# Fitting a minibinder to an Alistipes virulence protein

How can a small protein cover an oily patch while also accommodating the charged side chains around it? That is the problem posed by this site on a virulence protein from Alistipes, where hydrophobic helix residues lie beside loops bearing arginines. The binder has 71 residues and meets the site with two helices and an N-terminal loop.

Target sequence: MPTAMESVFTGSITIDGEQVTVRRTAGGEVWLTQLEIARLFGIFEAAVRANIRAIYRSEALRRGRTLRIVHGVELYSLEMIAALAFRLRSLESEAFRRWLLRPAGPEIRLVAIAGEEPVC

Starting binder: DDITDEERPLIYRVVYLWLKAMKAKLERMERAGVELHPEEYAEDKAIYDELKKKFDSLHKNNPEFFESFLN

All structures and mutation effects here are inferred from computer predictions, and none is measured. Each candidate is compared with the running best, initially the starting binder. Residues belong to the binder unless marked as the target's.

## 1. p.Ile11Val

Ile11, in helix 1, rests against target Leu78 and Leu100. What does p.Ile11Val do to the interaction?

It is predicted to loosen it greatly, and the starting binder stays. The candidate cannot be placed reliably on the target. Valine is one carbon smaller and probably underfills this hydrophobic spot.

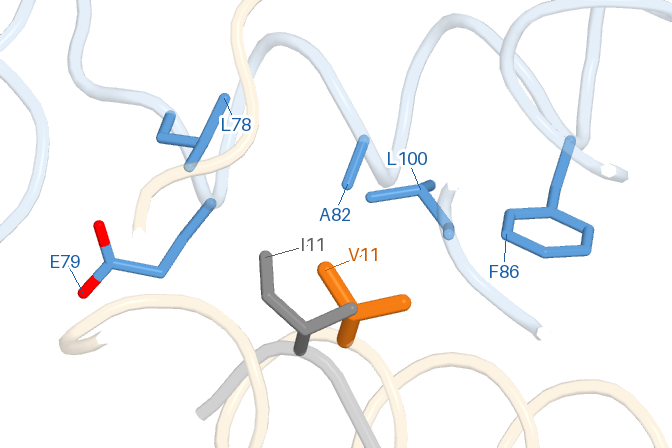
p.Ile11Val is overlaid on the earlier pose near target Leu78 and Leu100, with the old side chain gray, the new one orange and target residues blue. Only one of the repeated predictions is pictured each time, with dashes for its possible hydrogen bonds; some don't hold up in repeat predictions, and the text doesn't count them.

## 2. p.Asp1Met

Asp1, at the tip of the N-terminal loop, grazes target Val22, Arg24 and Trp99. Would p.Asp1Met be a gain or a loss for binding?

Neither, by prediction, so it is not kept. Methionine only brushes target Trp99, suggesting that its long nonpolar chain finds little to bury against.

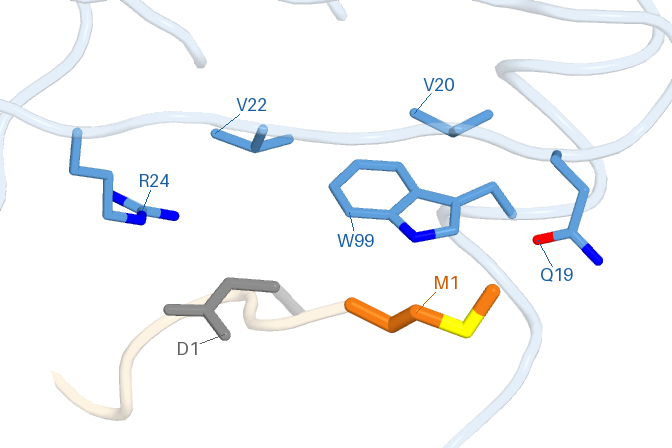
p.Asp1Met is shown with target Val22, Arg24 and Trp99.

## 3. p.Asp2Leu

In the same loop, Asp2 makes a salt bridge with target Arg102 and a backbone hydrogen bond to target Arg24. Does p.Asp2Leu render the binder less effective?

Yes, far less effective in the prediction, and no dependable bound arrangement emerges. Leucine cannot pair with a charge and probably suits these arginine-rich surroundings poorly.

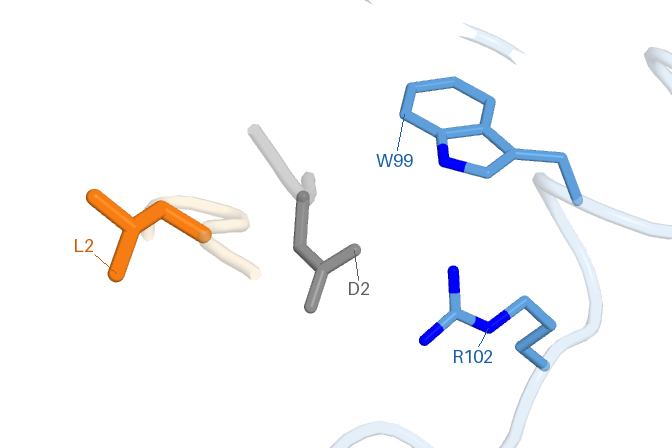
p.Asp2Leu is overlaid on the earlier pose beside target Trp99 and Arg102.

## 4. p.Leu58Val

Leu58, in helix 2, leans on target Leu101. Should we expect p.Leu58Val to boost binding?

No, expect essentially no change, and leucine stays. Valine has no lasting target contact, but Tyr12 now meets target Leu101, which may compensate.

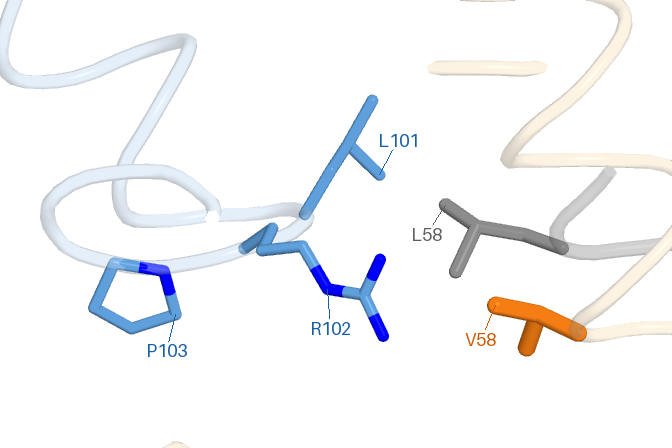
p.Leu58Val appears beside target Leu101, Arg102 and Pro103.

## 5. p.Asp1Ser

Asp1 still makes only glancing contact with target Val22, Arg24 and Trp99. Would swapping the running best for the p.Asp1Ser candidate improve our binder?

Yes, a large improvement is predicted, and this becomes the running best. Serine lightly touches the same residues plus target Val20 and Thr21. Methionine also removes the negative charge, without benefit, so serine's small size or hydroxyl may be what suits this target strand.

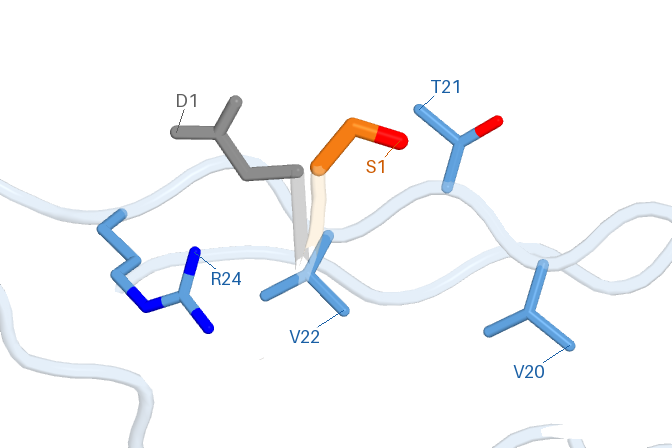
p.Asp1Ser is shown with target Val20, Thr21, Val22 and Arg24.

## 6. p.Asn62His

Asn62, in the loop after helix 2, skims target Ala104 and Gly105. What does p.Asn62His do to the interaction?

It loosens the modelled interaction. Histidine just reaches target Pro103, while Arg8 parts from target Ala104 and Leu17 from target Ala60. The bulkier ring may shift how the binder sits.

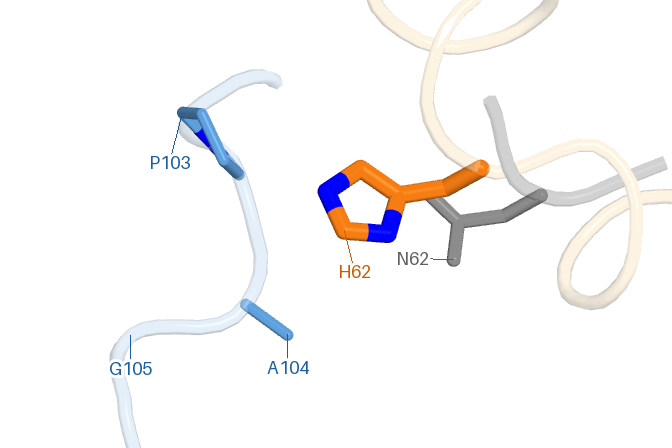
p.Asn62His appears near target Pro103, Ala104 and Gly105.

## 7. p.Ile47Leu

In the running best, Ile47 of helix 2 has no persistent target contact. Would p.Ile47Leu be a gain or a loss for binding?

A large predicted loss. Leucine reaches target Arg97, but Asp2 loses its salt bridge to target Arg102 and Arg8 leaves target Ala104. Moving the side chain's branch point may disturb the fit elsewhere.

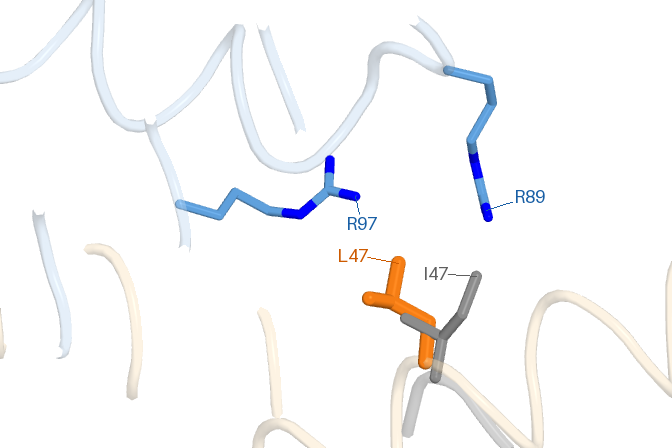
p.Ile47Leu is drawn with target Arg89 and Arg97.

## 8. p.Arg8Tyr

Arg8, in helix 1, lies against target Ala104. Does p.Arg8Tyr make the binder less effective?

Yes, predicted binding is much poorer. Tyrosine only grazes target Ala104 and Arg109. Leu58 lifts off target Leu101 and Pro103, and Arg13 loses a hydrogen bond and nears the similarly charged target Arg65. A rigid ring seems a poor substitute for flexible arginine here.

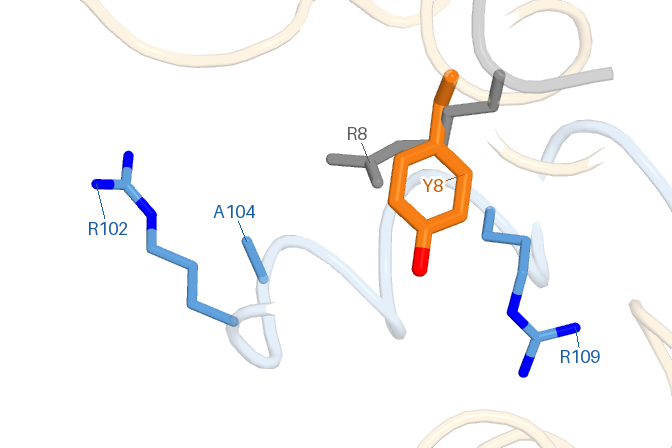
p.Arg8Tyr is shown with target Arg102, Ala104 and Arg109.

## 9. p.Leu17Tyr

Leu17, in helix 1, covers Ala60 in a target loop. Should we expect p.Leu17Tyr to boost binding?

No, expect a steep decline. Tyrosine finds no stable contact, and Arg13 loses its hydrogen bond to the backbone of target Ala60. The ring is probably too bulky to take leucine's place.

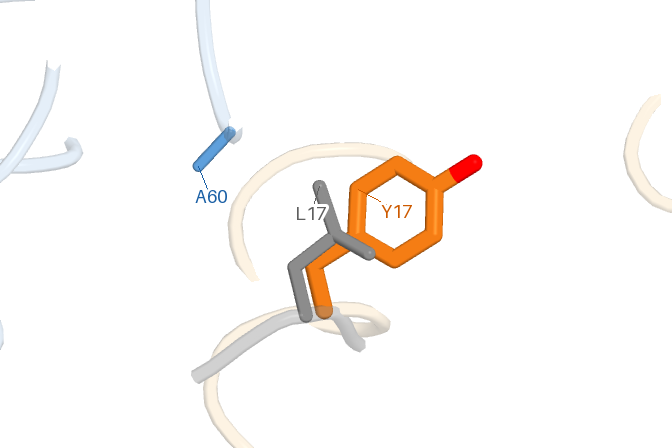
p.Leu17Tyr appears beside target Ala60.

## 10. p.Leu58Arg

Leu58 now nestles against target Leu101, Pro103 and Ala104. Would replacing the running best with the p.Leu58Arg candidate be an improvement?

No, a major setback is predicted. Arginine lies along the same stretch and hydrogen-bonds to the backbone of target Leu101 and Arg102, but Leu51 separates from target Leu101. The new bonds may not repay the cost of putting a charge on a largely nonpolar patch.

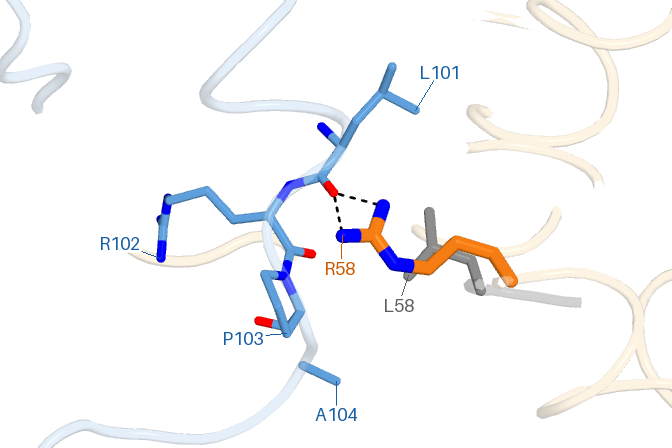
p.Leu58Arg is drawn with target Leu101, Arg102, Pro103 and Ala104.

## 11. p.Ala21Glu

Ala21, in helix 1, has no regular partner on the target. What does p.Ala21Glu do to the interaction?

The computed interaction loosens. Glutamate comes just within reach of target Arg87 without forming a salt bridge. The contacts offer no clear cause for the decline.

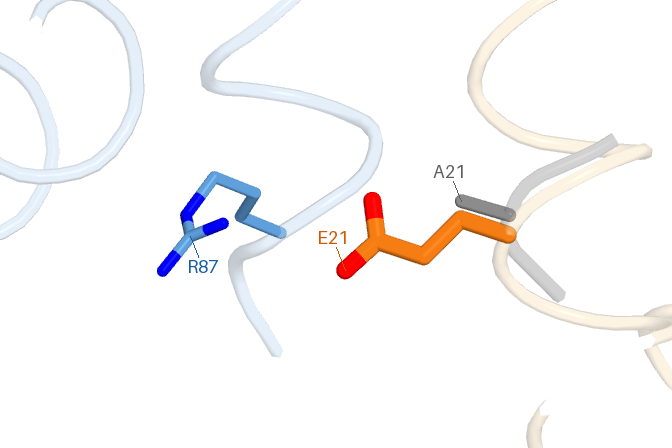
p.Ala21Glu is shown near target Arg87.

## 12. p.Glu7Asp

Glu7, in helix 1, forms a salt bridge with target Arg24 and presses on target Leu78. Would p.Glu7Asp be a gain or a loss for binding?

A heavy predicted loss, with the binder's placement left uncertain. Aspartate keeps the charge but is one methylene shorter and less favorable in helices, so reach or helix stability probably matters.

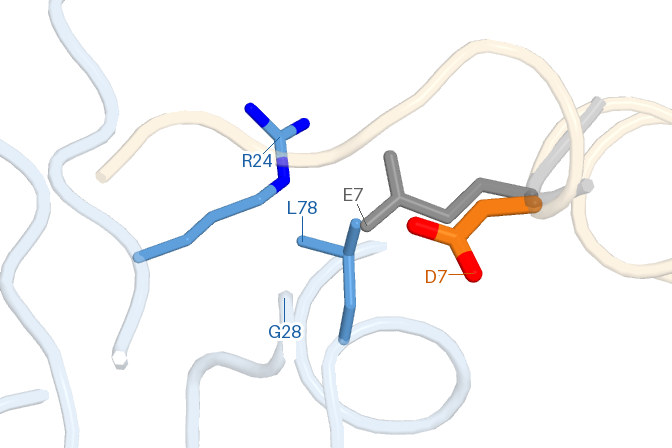
p.Glu7Asp is overlaid on the earlier pose with target Arg24, Gly28 and Leu78.

## 13. p.Leu58Ile

Leu58 contacts target Leu101, Pro103 and Ala104, where a target helix gives way to a loop. Does p.Leu58Ile render the binder less effective?

Yes, much less effective as modelled. Isoleucine keeps only target Leu101, and Asp2 loses its salt bridge to target Arg102. Shape may matter, although similarly branched valine is tolerated in the starting binder, so branching alone is no full explanation.

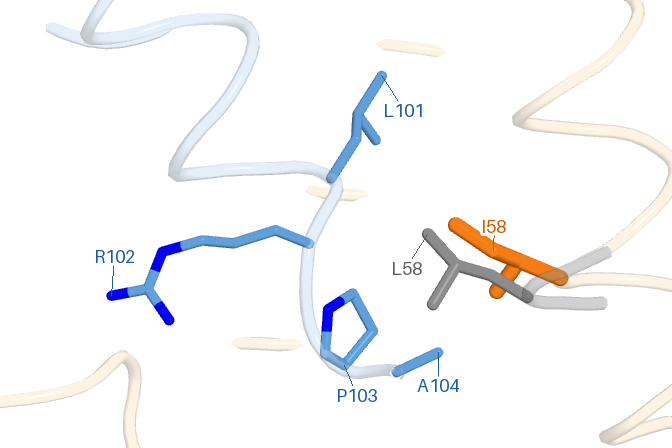
p.Leu58Ile appears with target Leu101, Arg102, Pro103 and Ala104.

## 14. p.Leu51Ser

Leu51, in helix 2, sits against target Phe86 and Leu101. Should we expect p.Leu51Ser to boost binding?

No, expect about the same binding, so the running best stands. Serine scarcely reaches either residue, and Arg8 leaves target Ala104. New contacts of Glu43 with target Arg89 and Ile47 with target Arg97 may offset these losses.

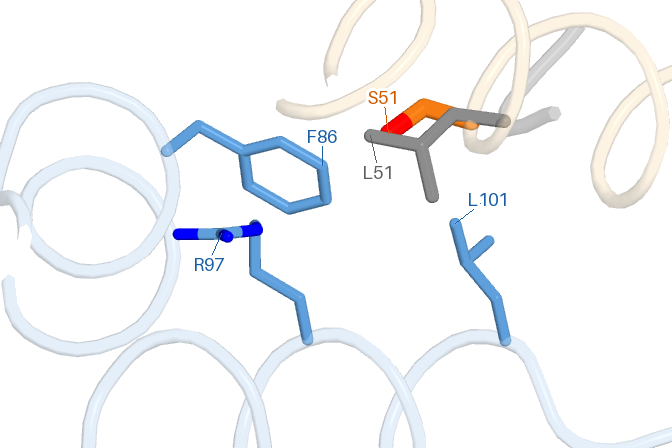
p.Leu51Ser is shown with target Phe86, Arg97 and Leu101.

## 15. p.Leu51Thr

Leu51 still spans target Phe86 and Leu101. Would swapping the running best for the p.Leu51Thr candidate improve our binder?

Yes, an improvement is predicted, and Thr51 joins Ser1 in the running best. Threonine holds both contacts, while Val14 gains target Glu79 and Glu43 gains target Arg89. A smaller side chain may let the helices settle, with the methyl group that serine lacks preserving the packing.

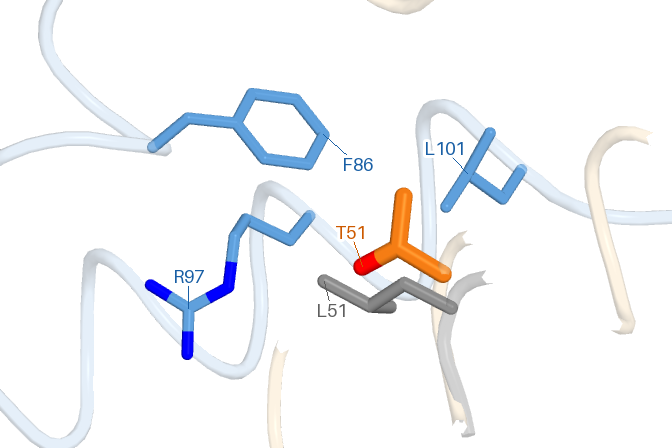
p.Leu51Thr is drawn with target Phe86, Arg97 and Leu101.

## 16. p.Tyr12Ile

Tyr12, in helix 1, brushes target Leu100, Arg102 and Ala104. What does p.Tyr12Ile do to the interaction?

It is expected to loosen it. Isoleucine makes no consistent contact, Arg8 leaves target Ala104, and Leu58 leaves target Pro103. The tyrosine ring may help seat the binder against this loop.

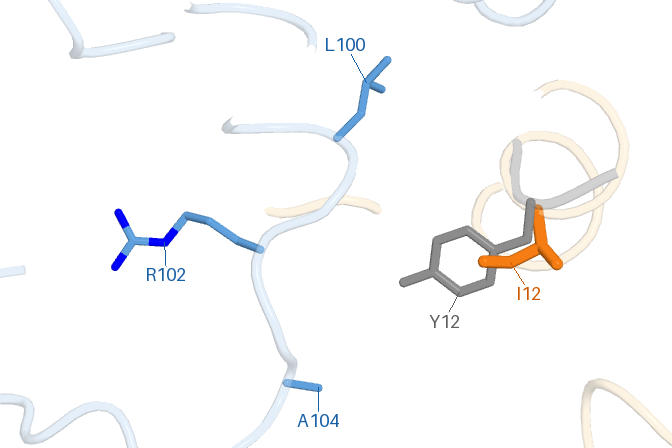
p.Tyr12Ile appears near target Leu100, Arg102 and Ala104.

## 17. p.Asn61Leu

Asn61, at the end of helix 2, has no sustained contact with the target. Would p.Asn61Leu be a gain or a loss for binding?

A predicted loss. Leucine skims target Pro103, and Arg8 slips off target Ala104. Asparagine may suit the helix end better, though the contacts do not establish this.

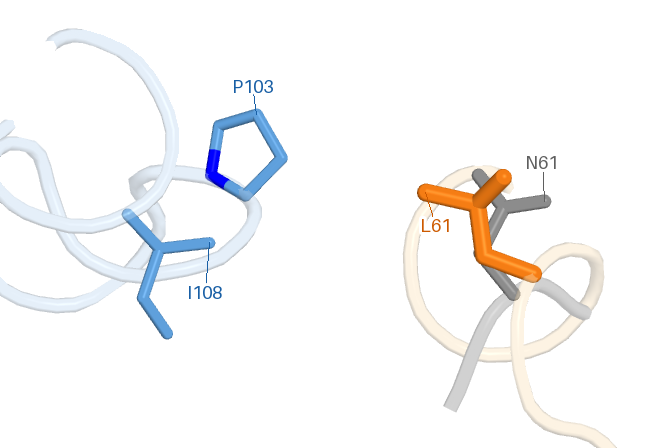
p.Asn61Leu is shown with target Pro103 and Ile108.

## 18. p.Arg13Val

In the running best, Arg13 of helix 1 touches target Ala60 only lightly. Does p.Arg13Val make the binder less effective?

Yes, predicted binding declines. Valine keeps no steady hold on the target, and its short reach and weaker preference for helices may both contribute.

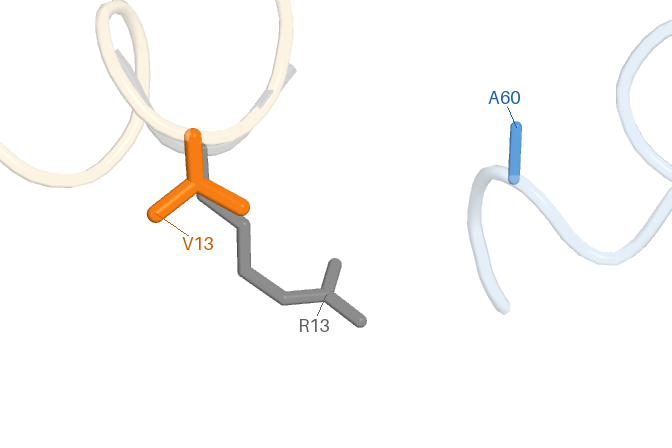
p.Arg13Val appears beside target Ala60.

## The best design and what the target favors

The best design in the series carries p.Asp1Ser + p.Leu51Thr. It ranks far above the start in predicted binding, and its interface is modelled with confidence.

Final binder: SDITDEERPLIYRVVYLWLKAMKAKLERMERAGVELHPEEYAEDKAIYDETKKKFDSLHKNNPEFFESFLN

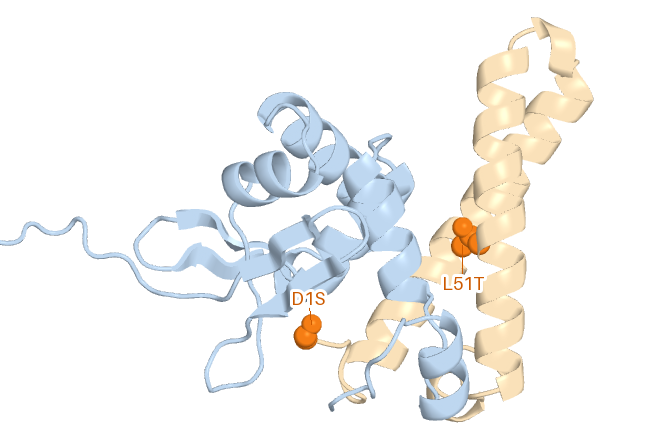
The whole final complex shows the target in pale blue and the binder in pale orange, with Ser1 and Thr51 as orange spheres.

The predictions favor a hydrophobic face on helix 1, with Ile11 against target Leu78 and Leu100, and Leu17 against target Ala60. Val14, Val15 and Trp18 extend that face over target Ala82, Ala83, Phe86 and Leu101, though no candidate tests them.

Around this core, acidic side chains face the target's arginines. Position 7 favors the full length of glutamate for pairing with target Arg24, and position 2 favors aspartate over leucine. The untested Glu43 and Asp44 pair with target Arg89.

Small polar serine is preferred at position 1, compact threonine at 51 against target Phe86 and Leu101, and leucine at 58 against target Leu101 and Pro103. The predictions argue against shortening residues 7 or 11, placing tyrosine at 8 or 17, or introducing glutamate at 21 or arginine at 58. They also favor keeping Tyr12, Arg13, Asn61 and Asn62 despite their sparse contacts, and they warn against treating leucine and isoleucine as interchangeable at 47 or 58.